Scientist: The target is a Treponema transcriptional regulator containing an XRE-family HTH domain: MEETMGDRIARLMKAKNLSQKEFAQAIESTEASVSRYLSNAREPGAKVLVKIANVLGVTVDEIVGKEDESDFSAEFPRIKLLLARNSKIITNEQKKEIINALLTDSTEDSGETF

The starting antibody Fv, numbered sequentially along each chain, is: VH: QVQLQQSGPRLVRPSQTLSLTCAISGDSVSNSRVLWSWIRQSPSRGLEWLGRTYWNKKWINDYAVSVKSRITVNPDTSRNQFTLQLNSVTPEDTALYYCARTTNYPGAFDIWGQGTLVTVSS VL: QSALTQPASVSGSPGQSITISCTGTSSEMGNDESVSWYQQHPDKAPKVLLYEVSKRASGVSSRFSGSKSGNTASLTISGLQAEDQADYHCSSEGTKEPAVFGGGTKLTVL

Predicted starting complex, target first:
């Protein structure tokens, strides 16, 4: 049975010995919201997801998980939305780093009604 | 495109059970990214969320405190629908009932049924 | 549980801007992700306008904008048009319930 995002967050909280109350405080949210993240009733938005990753000491990718890897078509609209949502706060330096990462990887914008 | 079509009786007598059905087209009731809710509207209380069902490794239900003792929301995967049962109704349960969909992100009610006005009266 | 507080009615003239407020508790409004706004014309189901405080749903005019400061969210309608005459509902996450609604605001366009 595959691990959901909520499962990954719960596992990582347990590894850090964090209660839901402590975790909610650390990510600047509420216990009710945390409970909903853990049950997959709510998926954190980009800003909260970054806070979760920072508190848990992992990357955002580790929270999002591998199942997105096998179907990039489902993931591309989500990535496109993330970049558009943050376009005004991404610095010029950050933009350059993103572009460079895309170009040097020789070897990364429709399903939702919103 | 996703559509929600409601059905059920419009008149229910006090103490009986109110039963409504919401048929889903263009999506699956078992879609793990989606939650299925019942919401009612009355002049005295406005919009009031009643309960929901959703799939996360098993069927999970959440119910509003005010109706928790009387409500059941059930999925039906074979017919691709979900139902509301509200037991022991009183005239205070007279309202316009909606089914509605939420995706787990961003969490807003993006698709609504057409509404069913249910009158509870002797 | 706390219901979200909205003004019962607001009015404006065509071309003006109006703002509808929505106030809750810190537990309801402490999350910058949970506020949504719905437009409801007479005899119609609600239709989502904004989600995540300020993001517009697909097909919603840029005349609709949203913001939040402290425990108060705001819906602003600029360039008011006759067809904007409707009821407007805010929603957020509640402590015990995943969705709580405001009492609704009737917008009249004069």

Colleague: All structures and binding outcomes here are predictions from modelled complexes, not measurements.

Scientist: Is complex formation favoured or disfavoured by VH Y105E with VL E52Y?

Colleague: Neither; predicted binding is about the same, so the start remains the working design. VH Y105 lies against target E43 and G45, while glutamate keeps only E43. The new VL tyrosine just grazes target R42 and G45 in a shifted pose.

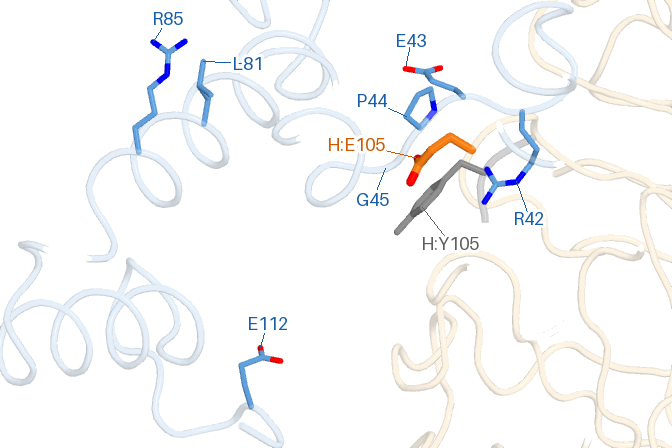
VH Y105E near target R42, E43 and G45, with the old side chain gray, the new one orange and target residues blue. Here and below, any dashes link polar atoms that lie close in one sampled model; the text counts only contacts that most of the models share.

Scientist: What are VH L35F and VL A57K likely to do to binding?

Colleague: Likely nothing, so neither is kept. Leucine and phenylalanine both rest on target A41, and VL position 57 has no steady target contact before or after.

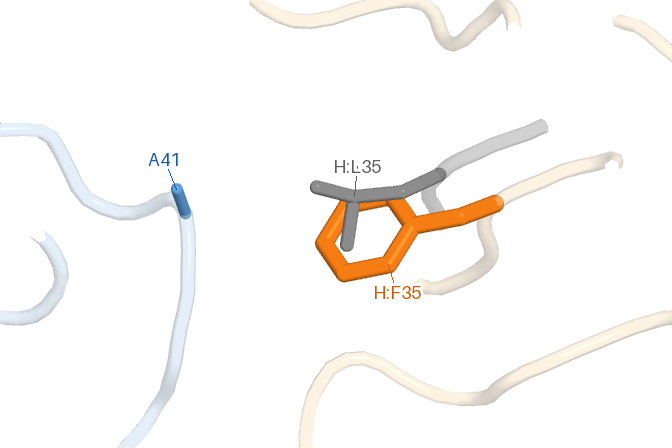
VH L35F beside target A41.

Scientist: What's your verdict on VH L35F alone: a help, a hindrance, or neither?

Colleague: Neither, the predictions say, so leucine stays. The ring still meets target A41, but the pose shifts and VH Y54 loses target S39 and A41. Extra bulk seems to buy nothing here.

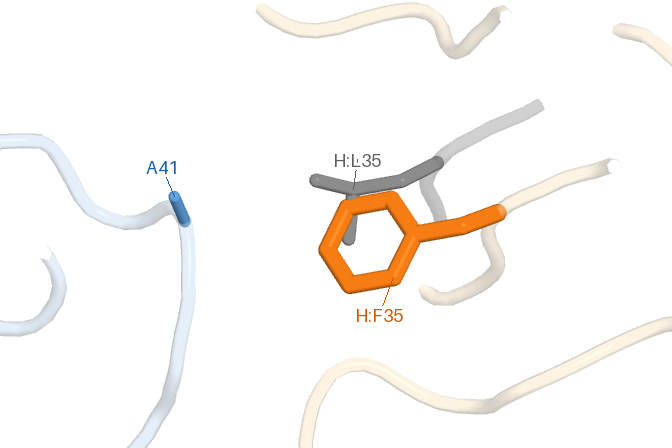
The VH L35F mutation with target A41.

Scientist: Evaluate VL E93T with VL T95M against the working design.

Colleague: This mutant is predicted to underperform badly. In CDR-L3, E93 hydrogen-bonds to target S33 and forms salt bridges with target R36 and R42, while VL T95 only brushes the target. The mutant has no reliable pose. Removing an acid between arginines is a plausible cause, but the methionine could contribute.

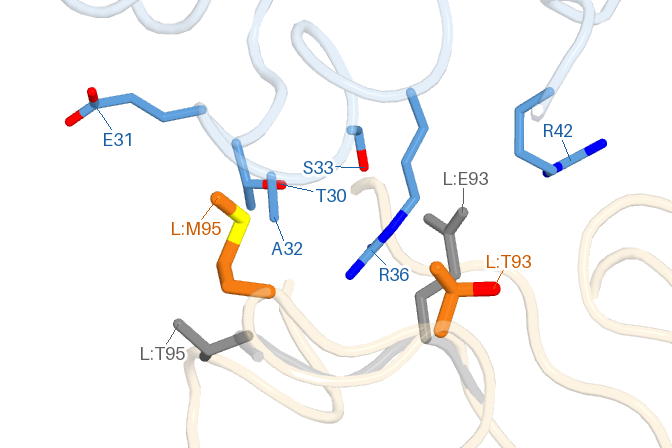
VL E93T and T95M laid onto the earlier design's pose, near target S33, R36 and R42.

Scientist: Does VH R33K with VL E97D reduce affinity?

Colleague: No, it raises predicted affinity, and this becomes the working design. Both mutations preserve charge: VH K33 keeps the salt bridge to target E43, and VL D97 keeps the backbone hydrogen bond to target R36. VH Y54 gains a bond to the backbone of target S39, but neither mutation can be credited alone.

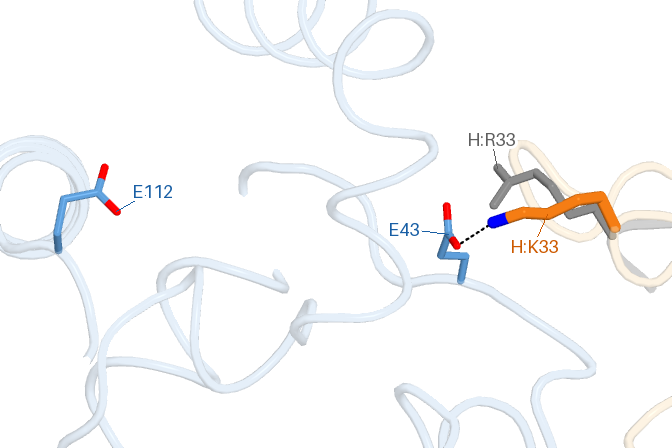
VH R33K with target E43 and E112.

Scientist: Is complex formation favoured or disfavoured by VL S34G?

Colleague: Favoured in the model, so it is carried forward. Serine and glycine both only skim target R42 from CDR-L1. VL E33 loses its salt bridge to that arginine, and VL N31 and E93 lose hydrogen bonds to target S33, so the contacts don't explain the gain.

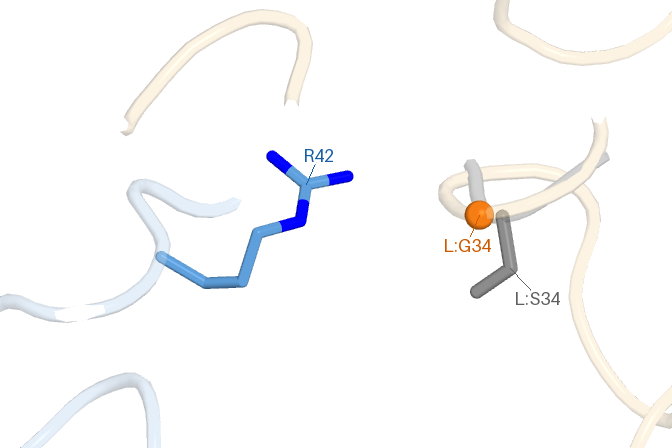
VL S34G near target R42, with the old binder laid onto the new pose.

Scientist: What are VH N56T and VL Y51E likely to do to binding?

Colleague: Greatly diminish it, by prediction. VH N56 bonds to the backbone of target S39 and rests against N40; the branched threonine hardly reaches either, and VH Y54 loses its bonds to target S39. The VL framework mutation also gives up contact with target F114, so either site could be responsible.

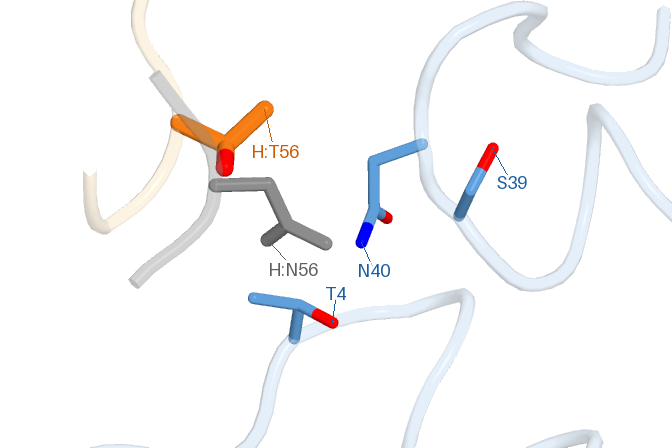
VH N56T with target T4, S39 and N40.

Scientist: Is VH Y105S with VL K55E a help, a hindrance, or neither?

Colleague: A large predicted hindrance. Serine retains target E43 but lacks the ring that reaches G45, and the pose shifts. VL position 55 makes no steady contact either way, although its charge reverses. The earlier VH Y105E mutant also loses target G45 without suffering, so that loss is an incomplete explanation.

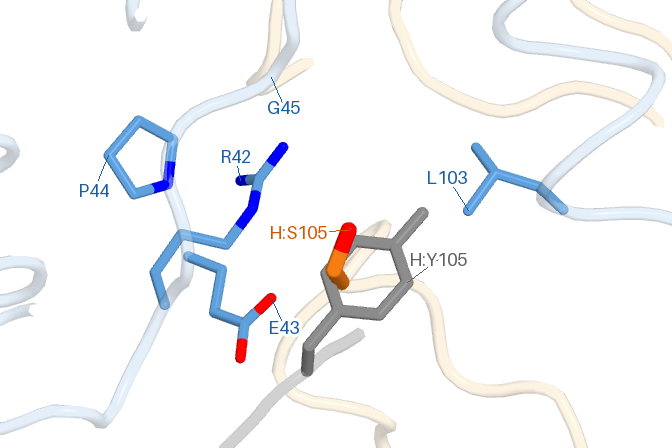
VH Y105S with target R42, E43, P44 and G45.

Scientist: How does VH G107E compare with the working design?

Colleague: It is expected to fall far short. Glycine scarcely contacts target R42, whereas glutamate presses against it and adds a salt bridge. Yet the backbones of VH N104, VH P106 and VL E33 all lose their hydrogen bonds to that arginine. A side chain here probably displaces it, despite the complementary charge.

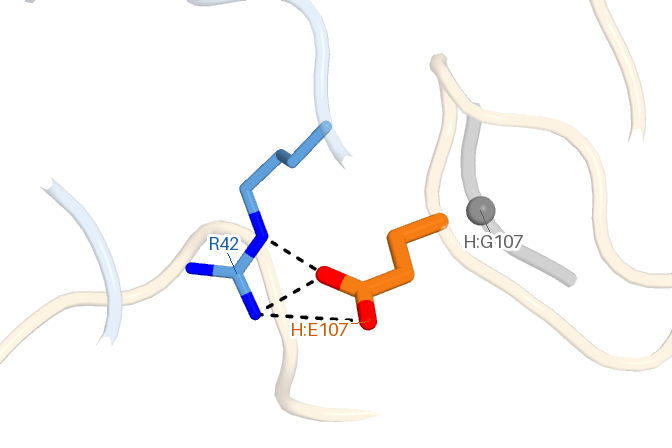
VH G107E beside target R42.

Scientist: Does VH G107I with VL G94L reduce affinity?

Colleague: Yes, predicted affinity drops sharply. VL L94 preserves glycine's backbone bond to target R36. Isoleucine leans on target R42, and the same backbone bonds disappear as with glutamate. That suggests crowding at VH position 107 regardless of charge, though the leucine may add to the damage.

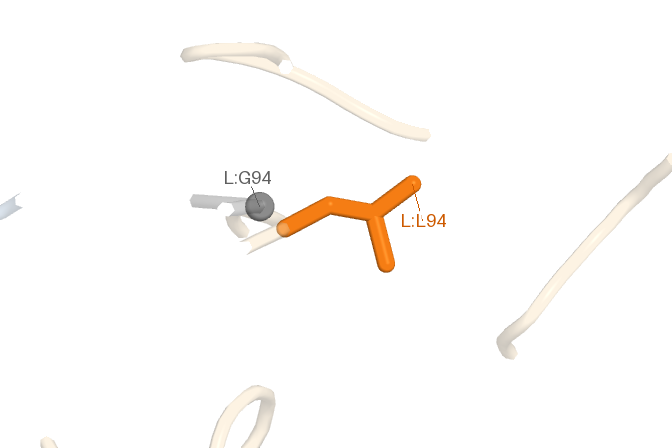
VL G94L, with no target residue near enough to be drawn.

Scientist: Is complex formation favoured or disfavoured by VH Y105D with VH A108F?

Colleague: Strongly disfavoured, according to the prediction. In the working design, the tyrosine covers target E43 and G45, and the alanine meets target F114. The mutant cannot be placed with confidence, so contacts can't tell us whether the short acid or the bulky ring matters more.

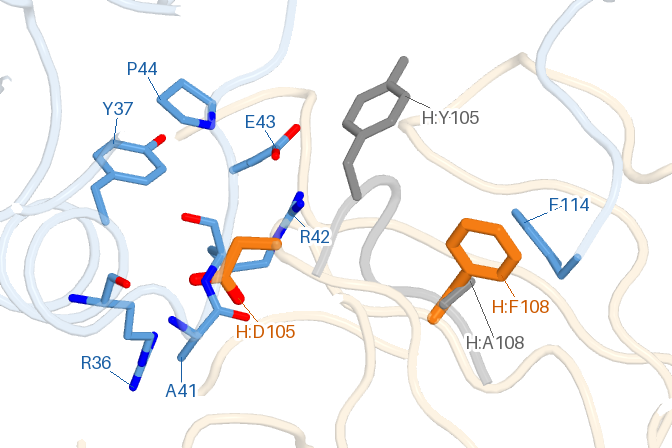
VH Y105D and A108F laid onto the earlier design's pose, near target R42, E43 and F114.

Scientist: What are VL Y51W and VL G94E likely to do to binding?

Colleague: They are expected to diminish it. Tryptophan loses the tyrosine's contact with target F114. Glutamate loses glycine's backbone bond to target R36 and forms no salt bridge in return. The pose shifts, and the backbones of VL E93 and T95 pick up that arginine, apparently without making up the difference.

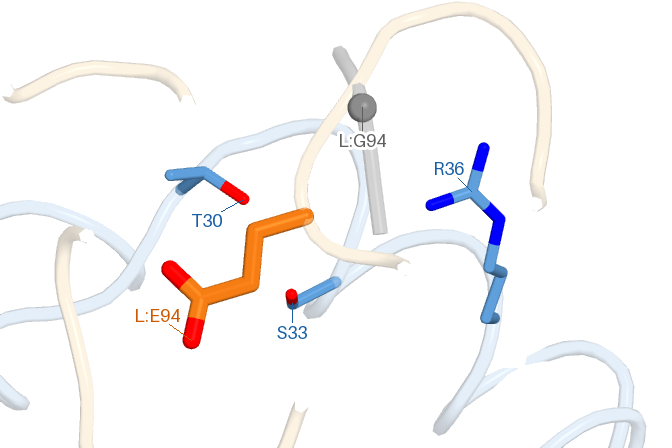
VL G94E near target T30, S33 and R36, with the old binder laid onto the new pose.

Scientist: Your verdict on VH N104Q with VL Y51K?

Colleague: A major hindrance in the model. The longer glutamine keeps asparagine's bonds to the backbone of target N40 and E43, but its own backbone no longer bonds to target R42. Lysine, like the other replacements for VL Y51, loses target F114. The two effects can't be separated.

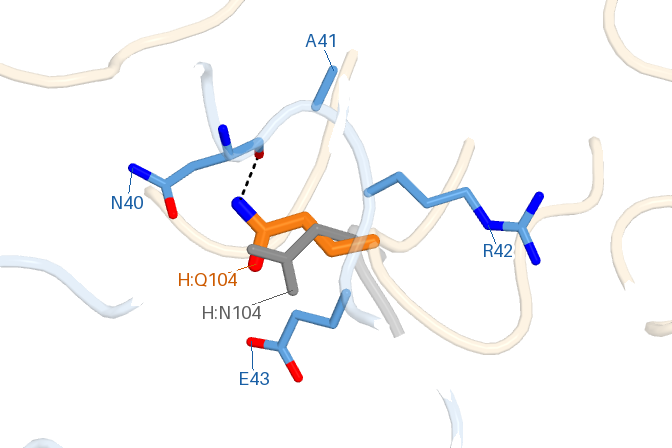
VH N104Q with target N40, A41, R42 and E43.

Scientist: Evaluate VH K57F with VL S54R against the working design.

Colleague: It is predicted to underperform by a wide margin. VH K57, in CDR-H2, touches target M1 and forms a salt bridge with target D7, which phenylalanine cannot do. VL S54 has no steady contact. The missing charge pair is a reasonable suspect, but the mutant's pose is too uncertain to tell.

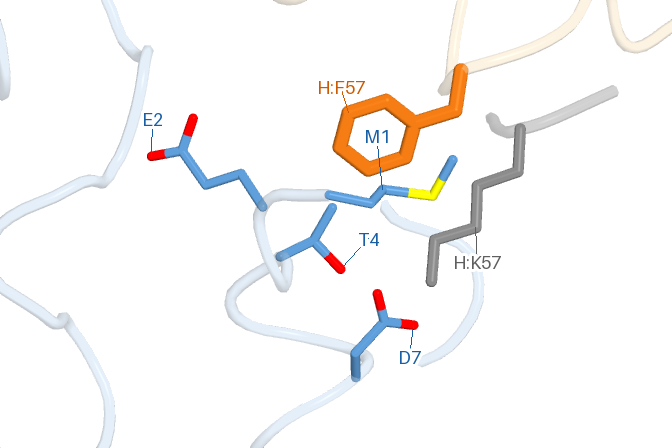
VH K57F with target M1, E2, T4 and D7.

Scientist: Does VH P106V with VL G30A reduce affinity?

Colleague: No, computed affinity rises, and both join the working design. Proline contacts target F114 and bonds through its backbone to target R42; valine merely brushes that arginine. VL A30 newly grazes target T30. As the pose shifts, VL E52 gains a salt bridge to target R42 and VL T95 settles against target T30, while VL E33 loses bonds to target Y37 and R42. The benefit may come from this overall reseating.

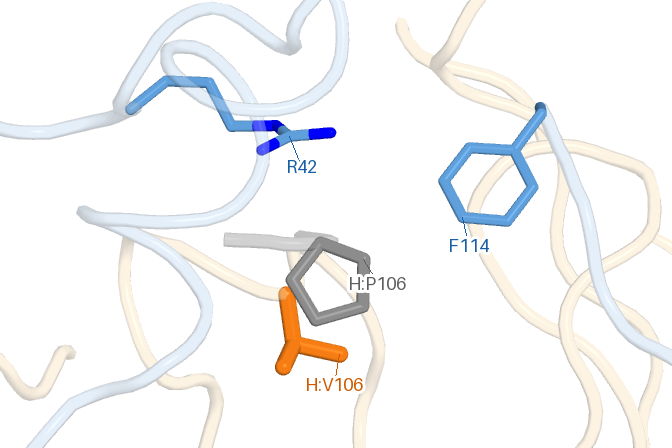
VH P106V with target R42 and F114.

Scientist: Is complex formation favoured or disfavoured by VH K57R with VL E33Q?

Colleague: Heavily disfavoured in the prediction. VH K57 pairs with target D7, while VL E33 bonds to the backbone of target G45 and sits against G45 and V48. Arginine keeps the charge but changes shape, and glutamine does the reverse. With no dependable pose, the cause stays open.

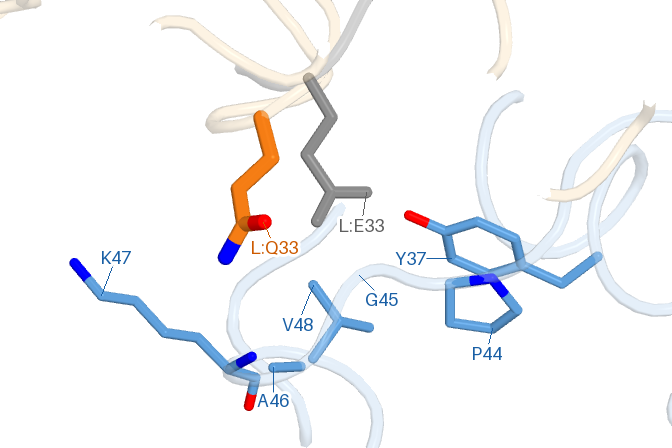
VL E33Q with target Y37, G45 and V48.

Scientist: What are VH N104T and VH Y105S likely to do to binding?

Colleague: Diminish it greatly, the model suggests, so the working design stands. Threonine adds a hydrogen bond to target E43 but loses asparagine's bonds to target N40 and R42. Serine hardly reaches target E43, where tyrosine rests. The shorter side chains probably fit this target loop less well.

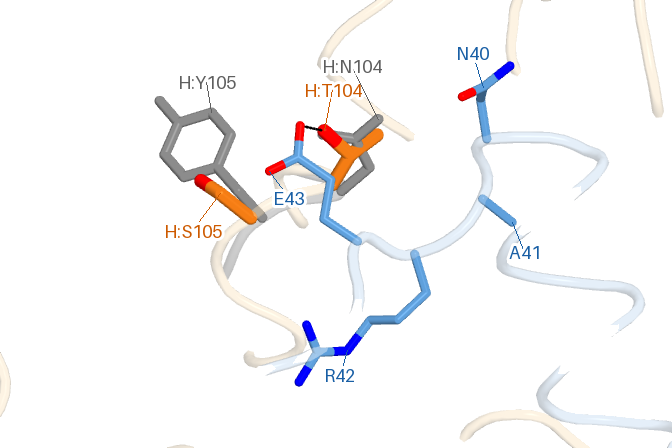
VH N104T and Y105S with target N40, A41, R42 and E43.

Scientist: Which design ranks best overall?

Colleague: The one carrying VH R33K and P106V with VL G30A, S34G and E97D. It is predicted to bind far better than the start, with a confidently modelled interface: VH: QVQLQQSGPRLVRPSQTLSLTCAISGDSVSNSKVLWSWIRQSPSRGLEWLGRTYWNKKWINDYAVSVKSRITVNPDTSRNQFTLQLNSVTPEDTALYYCARTTNYVGAFDIWGQGTLVTVSS VL: QSALTQPASVSGSPGQSITISCTGTSSEMANDEGVSWYQQHPDKAPKVLLYEVSKRASGVSSRFSGSKSGNTASLTISGLQAEDQADYHCSSEGTKDPAVFGGGTKLTVL

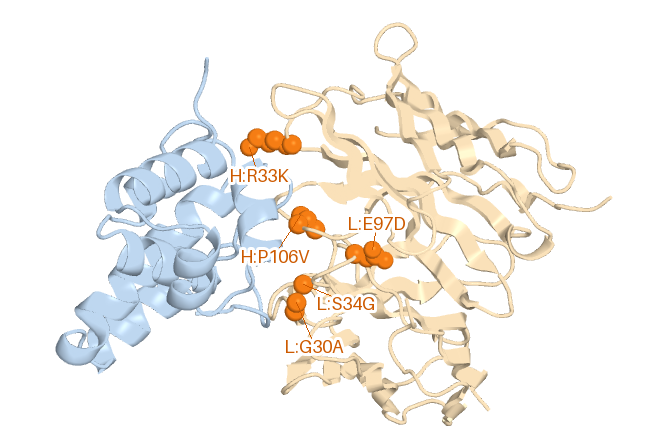
The whole final complex, with the target pale blue, the binder pale orange and side chains that differ from the start as orange spheres.

Scientist: What does this target want from a binder?

Colleague: The predictions favour a close fit to the target loop from N40 to G45. Asparagine at VH 104 supplies hydrogen bonds, tyrosine at VH 105 covers target E43, and glycine at VH 107 seems to leave room for target R42. Glutamates at VL 52 and 93 pair with that arginine, while VL E33 holds target G45. Glycine is preferred to serine at VL 34.

On the flanks, VH Y54 and N56 offer hydrogen bonds to target S39, VH K57 supplies a positive charge for target D7, and leucine or phenylalanine at VH 35 covers target A41. The backbones of VL G94 and T95 hold target R36.

The clearest thing to avoid is bulk at VH 107, even when it adds a salt bridge. Mutants replacing VH N56, K57 or N104, or VL E33, Y51, E93 or G94, are also disfavoured, though that evidence comes only from paired mutations.